The target is the bacterial large ribosomal subunit protein bL27.

Target sequence: MAHVKAGGSRASQHSQRAGKRLGVKIYGGEKVKNGMIIVRQRGAQFHAGIGTEVGKDFTLYSTADGIVNFKVKKGTQIIEVLPAVSNS

Starting nanobody, numbered sequentially along the chain: QVQLVESGGGLVQPGGSLRLSCAASGIIGSIDSMGWYRQAPGKQRELVARSKSGRSPKYADSVKGRFTISRDNDKSTVYLQMNSLKPEDTAVYYCNIFVDDEEADMIRMSWGQGTQVTVSS

A model of the two together, with the target as the first chain:
Amino acid sequence: MAHVKAGGSRASQHSQRAGKRLGVKIYGGEKVKNGMIIVRQRGAQFHAGIGTEVGKDFTLYSTADGIVNFKVKKGTQIIEVLPAVSNS
Amino acid sequence: QVQLVESGGGLVQPGGSLRLSCAASGIIGSIDSMGWYRQAPGKQRELVARSKSGRSPKYADSVKGRFTISRDNDKSTVYLQMNSLKPEDTAVYYCNIFVDDEEADMIRMSWGQGTQVTVSS
């Protein structure tokens, strides 16, 4: 009889300090609120622009309510949060 | 350097259909996500649809039920099937890609050049 792990995926949690998963959490054009994390990264791959800041662990988060915008300026990847302005 | 080539834009009548394609080349690593954005004159670029590996596609409310995003991973190509087109859909449509270069521990983002879609009688 093949051994079946009870509870499925919970058994893999024995290392228990599973790090926060890296990557983009909120993409451009999506809404954010002050304090939401946009990217988890190990270095400054994405840099803070308007309405964002980078923490000590390089996590990039919103400091405003608005819409996320990803852009490249002079070869640098920048994330900004702009007001949700729906006018043209 | 990732390169994106969009095609399939054009002029259509209201109620018509178009299929946009965006082929990616020069990828180092794996595709994290690909998406479509649009920008009408005098407006901010807005999300239309995004396909992220391992997740259901995301759509703007204004296009749900009318537009369908799909990917062909073997060809590194994302498609946008646009049905029941309205004049409000007139815009330049841009392809967007995020590539996860795991060996360099980098995520890289690129935009396409854009393709014009015009819906007018």

All structures and binding effects here are computed predictions, not measurements.

## Mutant 1

Gain, loss or no change from R to F at binder position 50?

Result: A large predicted loss. In the parent, our best design so far, R50 of CDR2 rests against target Y27. The mutant has no reliable docked structure. A rigid ring may fit poorly where a flexible chain lay.

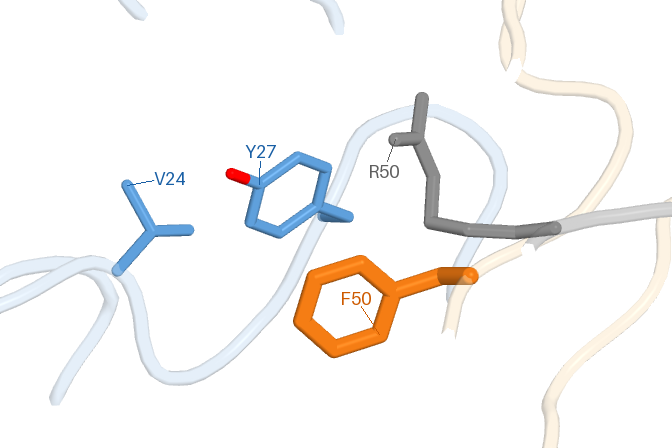
R to F at position 50 near target V24 and Y27, with the old side chain gray, the new one orange and target residues blue. Throughout, dashed lines are the polar contacts of just the one model drawn; the text counts only contacts that most of the models share.

## Mutant 2

Does F to A at position 98 make the nanobody a weaker binder?

Result: Yes, much weaker in the prediction. F98, in CDR3, nestles against target V24, Y27, F46 and F70. With alanine, the binder cannot be placed with confidence, probably because a methyl group leaves this hydrophobic patch uncovered.

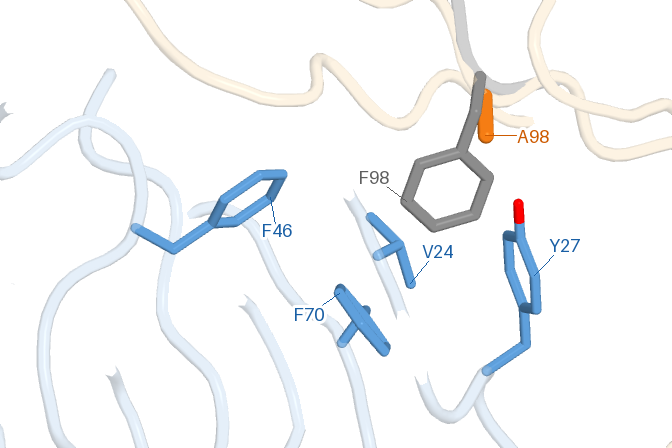
F to A at position 98, laid onto the parent's pose, with target V24, Y27, F46 and F70.

## Mutant 3

Would R to Q at position 50, together with I to T at position 107, make the binder better?

Result: Probably not; it looks far worse. Besides R50's contact with target Y27, this disturbs I107 in CDR3, which touches target G23, V24 and F46 and makes backbone hydrogen bonds to Q45 and Q77. No dependable complex emerges, and we cannot divide the blame between the mutations.

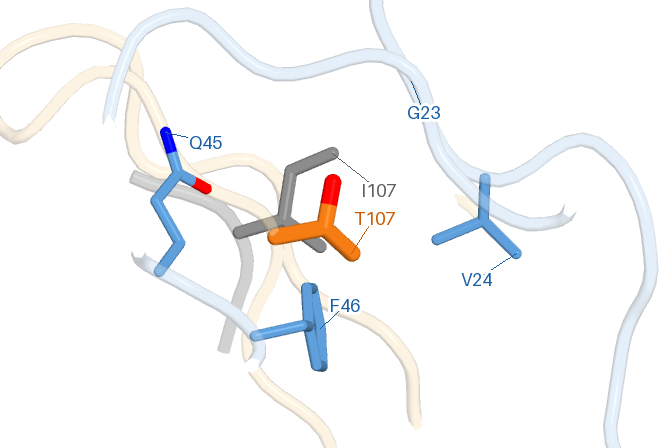
I to T at position 107, laid onto the parent's pose, with target G23, V24, Q45 and F46.

## Mutant 4

If the binder carried R to P at position 50, would binding get stronger?

Result: No, it is predicted to weaken sharply. The arrangement that held R50 against target Y27 becomes uncertain. Proline has little reach and no backbone NH, so it may distort the binder's strand.

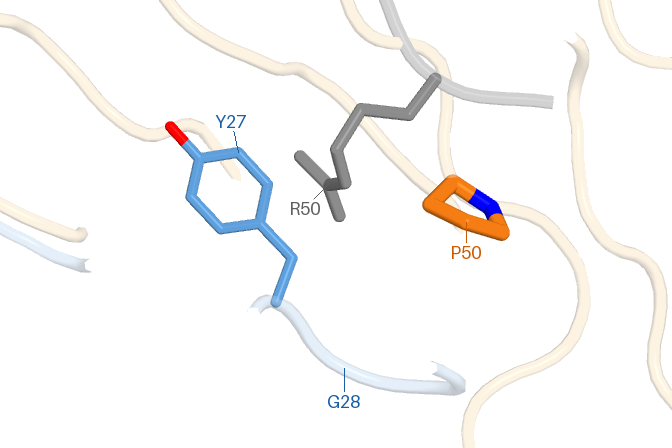
R to P at position 50, with target Y27 and G28.

## Mutant 5

Is binding preserved, improved or reduced following S to N at position 33?

Result: Greatly reduced, as modelled. S33, in CDR1, sits against target Y27, while the asparagine mutant finds no convincing fit. Space beside that ring may be too tight for a larger side chain.

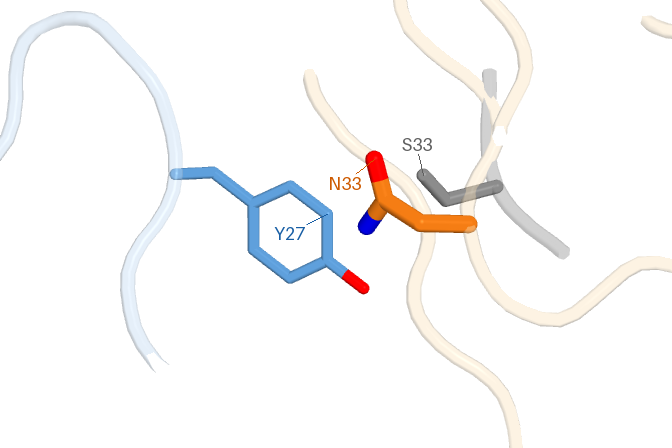
S to N at position 33, with target Y27.

## Mutant 6

Does I to N at position 107 compromise binding?

Result: Yes, predicted binding is badly compromised. I107 covers target G23, V24 and F46, and without it the docking is unreliable. Asparagine could supply the same backbone hydrogen bonds, so the likelier problem is a polar amide on a greasy surface.

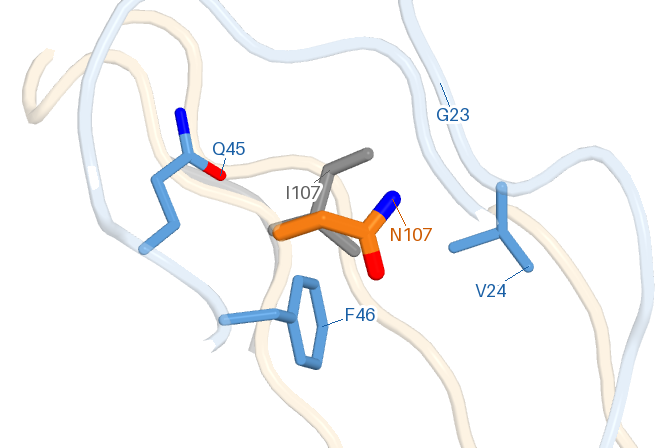
I to N at position 107, laid onto the parent's pose, with target G23, V24, Q45 and F46.

## Mutant 7

Gain, loss or no change from R to K at position 50?

Result: A large computed loss. Lysine keeps the charge, yet yields no trustworthy complex to compare with R50 lying against target Y27. Positive charge alone is apparently not enough here.

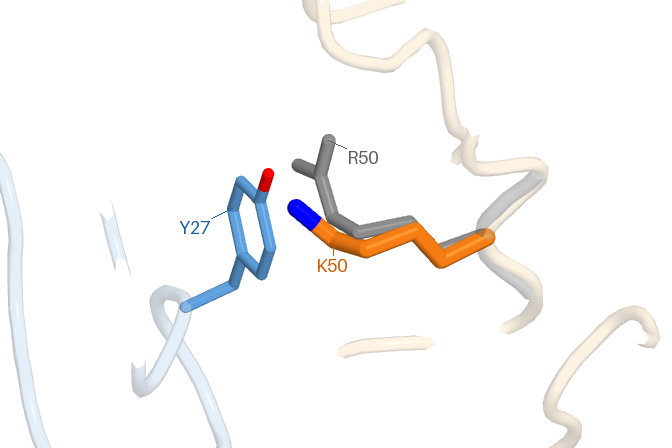
R to K at position 50, laid onto the parent's pose, with target Y27.

## Mutant 8

Might R to Y at position 50 make this a weaker binder?

Result: Yes, it is expected to be far weaker. Tyrosine could in principle stack on target Y27, where R50 rests, but the binder's placement is left in doubt. As with phenylalanine, the ring may be the wrong shape.

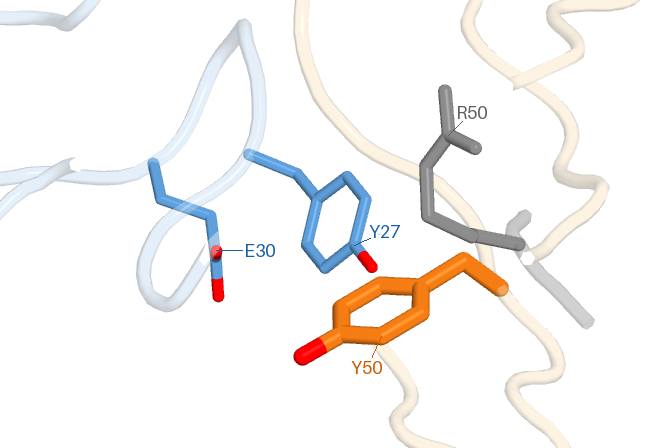
R to Y at position 50, with target Y27 and E30.

## Mutant 9

Would D to E at position 32, with F to I at position 98, make the binder better?

Result: Probably not; the prediction is much worse. D32, in CDR1, hydrogen bonds to target Y27, and F98 fills the hydrophobic patch beside it. The mutant has no well-defined binding mode. Mutant 2 makes the missing ring a suspect, but neither mutation is tested alone.

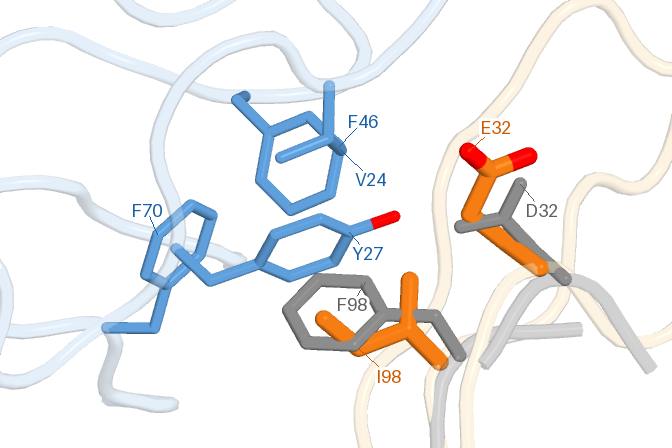
F to I at position 98 and D to E at position 32, laid onto the parent's pose, with target V24, Y27, F46 and F70.

## Mutant 10

If the binder carried F to L at position 98, would binding get stronger?

Result: No, modelled binding weakens greatly. Leucine is hydrophobic too, yet gives no credible complex. Target V24, Y27, F46 and F70 seem to need the size or flat aromatic face of phenylalanine. The starting design is still the parent.

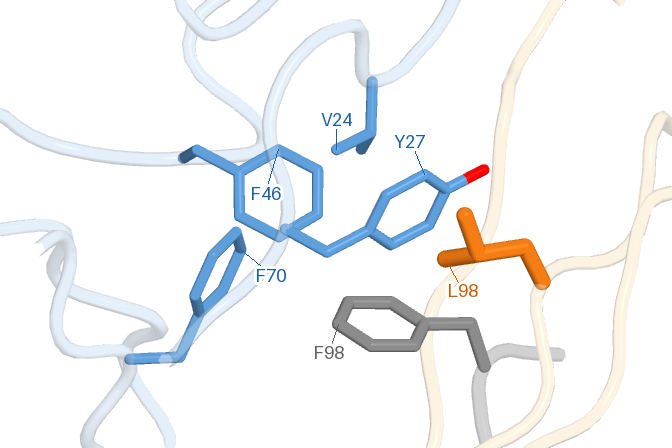
F to L at position 98, with target V24, Y27, F46 and F70.

## Mutant 11

Is binding preserved, improved or reduced following D to E at position 105?

Result: Improved, according to the prediction. D105, in CDR3, made a backbone hydrogen bond to target Q45. E105 instead lies along target R42 and forms a salt bridge with it, presumably because the extra methylene brings the carboxylate within reach. Although binder M109 loses its backbone hydrogen bond to target Q77, this mutant becomes the parent.

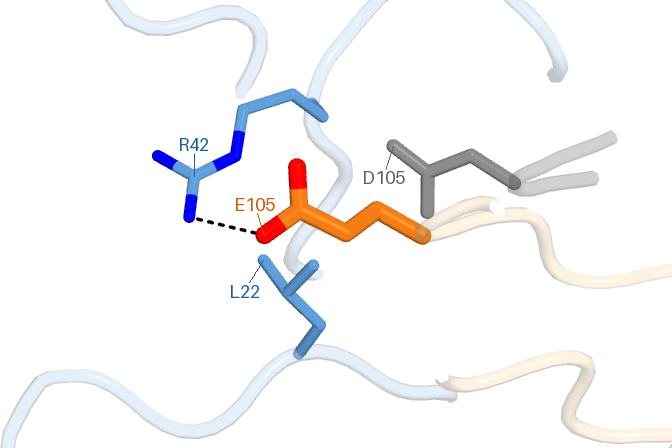
D to E at position 105, with target L22 and R42.

## Mutant 12

Does R to L at position 50 compromise binding?

Result: It doesn't; it strengthens predicted binding. L50 keeps the contact with target Y27. Binder K52 gains a salt bridge to target E30, while S33 and K52 lose hydrogen bonds to Y27. A compact, nonpolar side chain may suit this spot, though the other replacements at 50 were tried without E105, so the comparison is imperfect. L50 joins E105 in the parent.

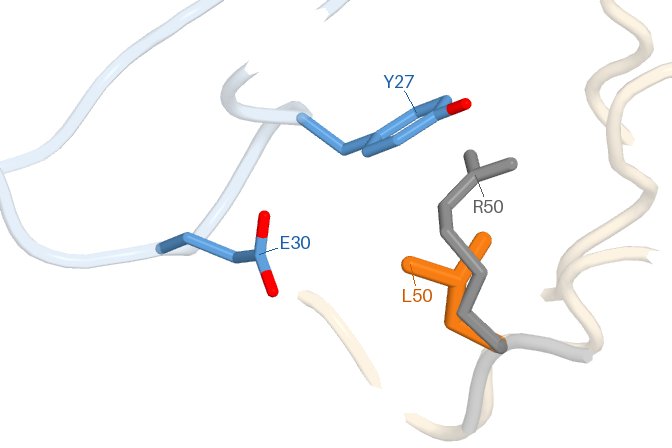
R to L at position 50, with target Y27 and E30.

## Mutant 13

Gain, loss or no change from K to M at position 52?

Result: A predicted loss. Methionine in this CDR2 position still leans on target Y27, but the salt bridge to E30 is gone. Since the two side chains are similar in length, the charge is probably what matters. The parent keeps K52.

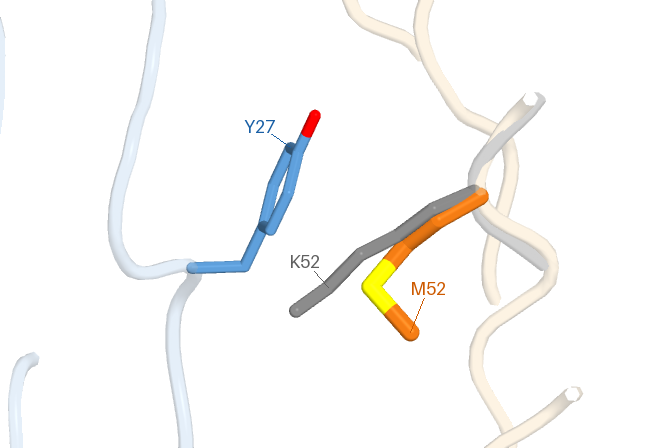
K to M at position 52, with the parent laid onto the mutant's pose and target Y27 shown.

## Mutant 14

Does K to G at position 58 make the nanobody a weaker binder?

Result: Yes, a far weaker one by prediction. K58, in CDR2, both touches target E30 and pairs with its charge, whereas glycine makes no lasting contact. Binder L50 now meets E30, but cannot replace a salt bridge. Glycine may also loosen the backbone. K58 stays.

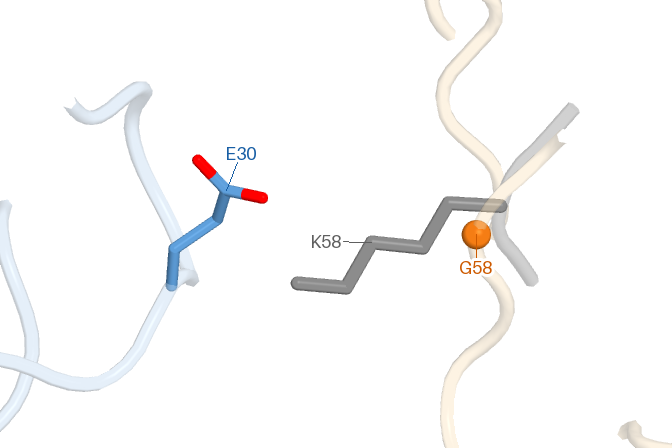
K to G at position 58, with target E30.

## Mutant 15

Would M to S at position 109 make the binder better?

Result: Probably not; it looks much worse. In the current parent, M109 of CDR3 lies against target F46. With serine, the complex is no longer confidently modelled, perhaps because a short, polar side chain cannot cover that ring. M109 stays.

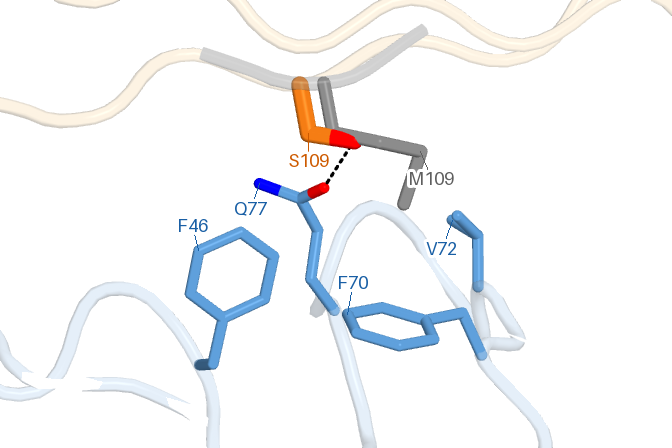
M to S at position 109, with target F46, F70, V72 and Q77.

## Mutant 16

If the binder carried D to G at position 32 and S to A at position 33, would binding get stronger?

Result: Yes, it is predicted to get stronger. G32 gives up the hydrogen bond to target Y27 and only grazes it, while A33 keeps serine's contact with the ring. Elsewhere, binder L50 reaches target E30, and binder E102 gains a salt bridge to target R21. Smaller CDR1 residues may let the binder settle differently, but neither mutation can be credited alone. Both are kept.

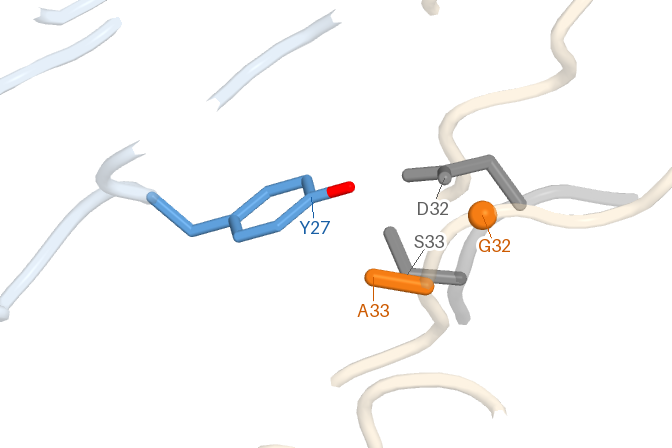
S to A at position 33 and D to G at position 32, with target Y27.

## What the target wants

The best design is mutant 16, carrying G32, A33, L50 and E105. Its interface is confidently modelled, and its predicted binding is far better than that of the start.

Final sequence: QVQLVESGGGLVQPGGSLRLSCAASGIIGSIGAMGWYRQAPGKQRELVALSKSGRSPKYADSVKGRFTISRDNDKSTVYLQMNSLKPEDTAVYYCNIFVDDEEAEMIRMSWGQGTQVTVSS

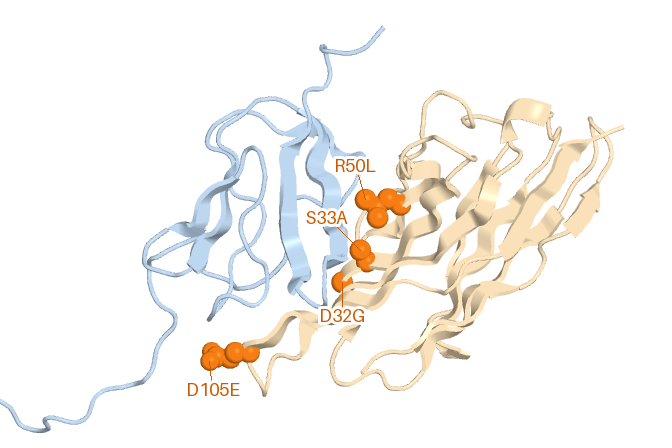
The whole final complex, with the target pale blue, the binder pale orange and side chains that differ from the start as orange spheres.

The predictions favor a hydrophobic center on target V24, Y27, F46 and F70, covered by an aromatic F98 and flanked by the large nonpolar I107 and M109. Beside target Y27, they favor small residues at binder 32 and 33, judged as a pair, and leucine at 50. Framework Y37 and L47 meet target G28 and G29, but were never varied.

Around this center, the predictions favor complementary charges: binder K52 and K58 for target E30, and the longer acid E105 for target R42. Binder E102 also pairs with target R21, though that position is untested.

They disfavor shrinking F98, placing polar residues at 107 or 109, enlarging 33 to asparagine and removing either lysine facing E30. Aromatic rings, proline and lysine at 50 also fare poorly, at least in the starting design.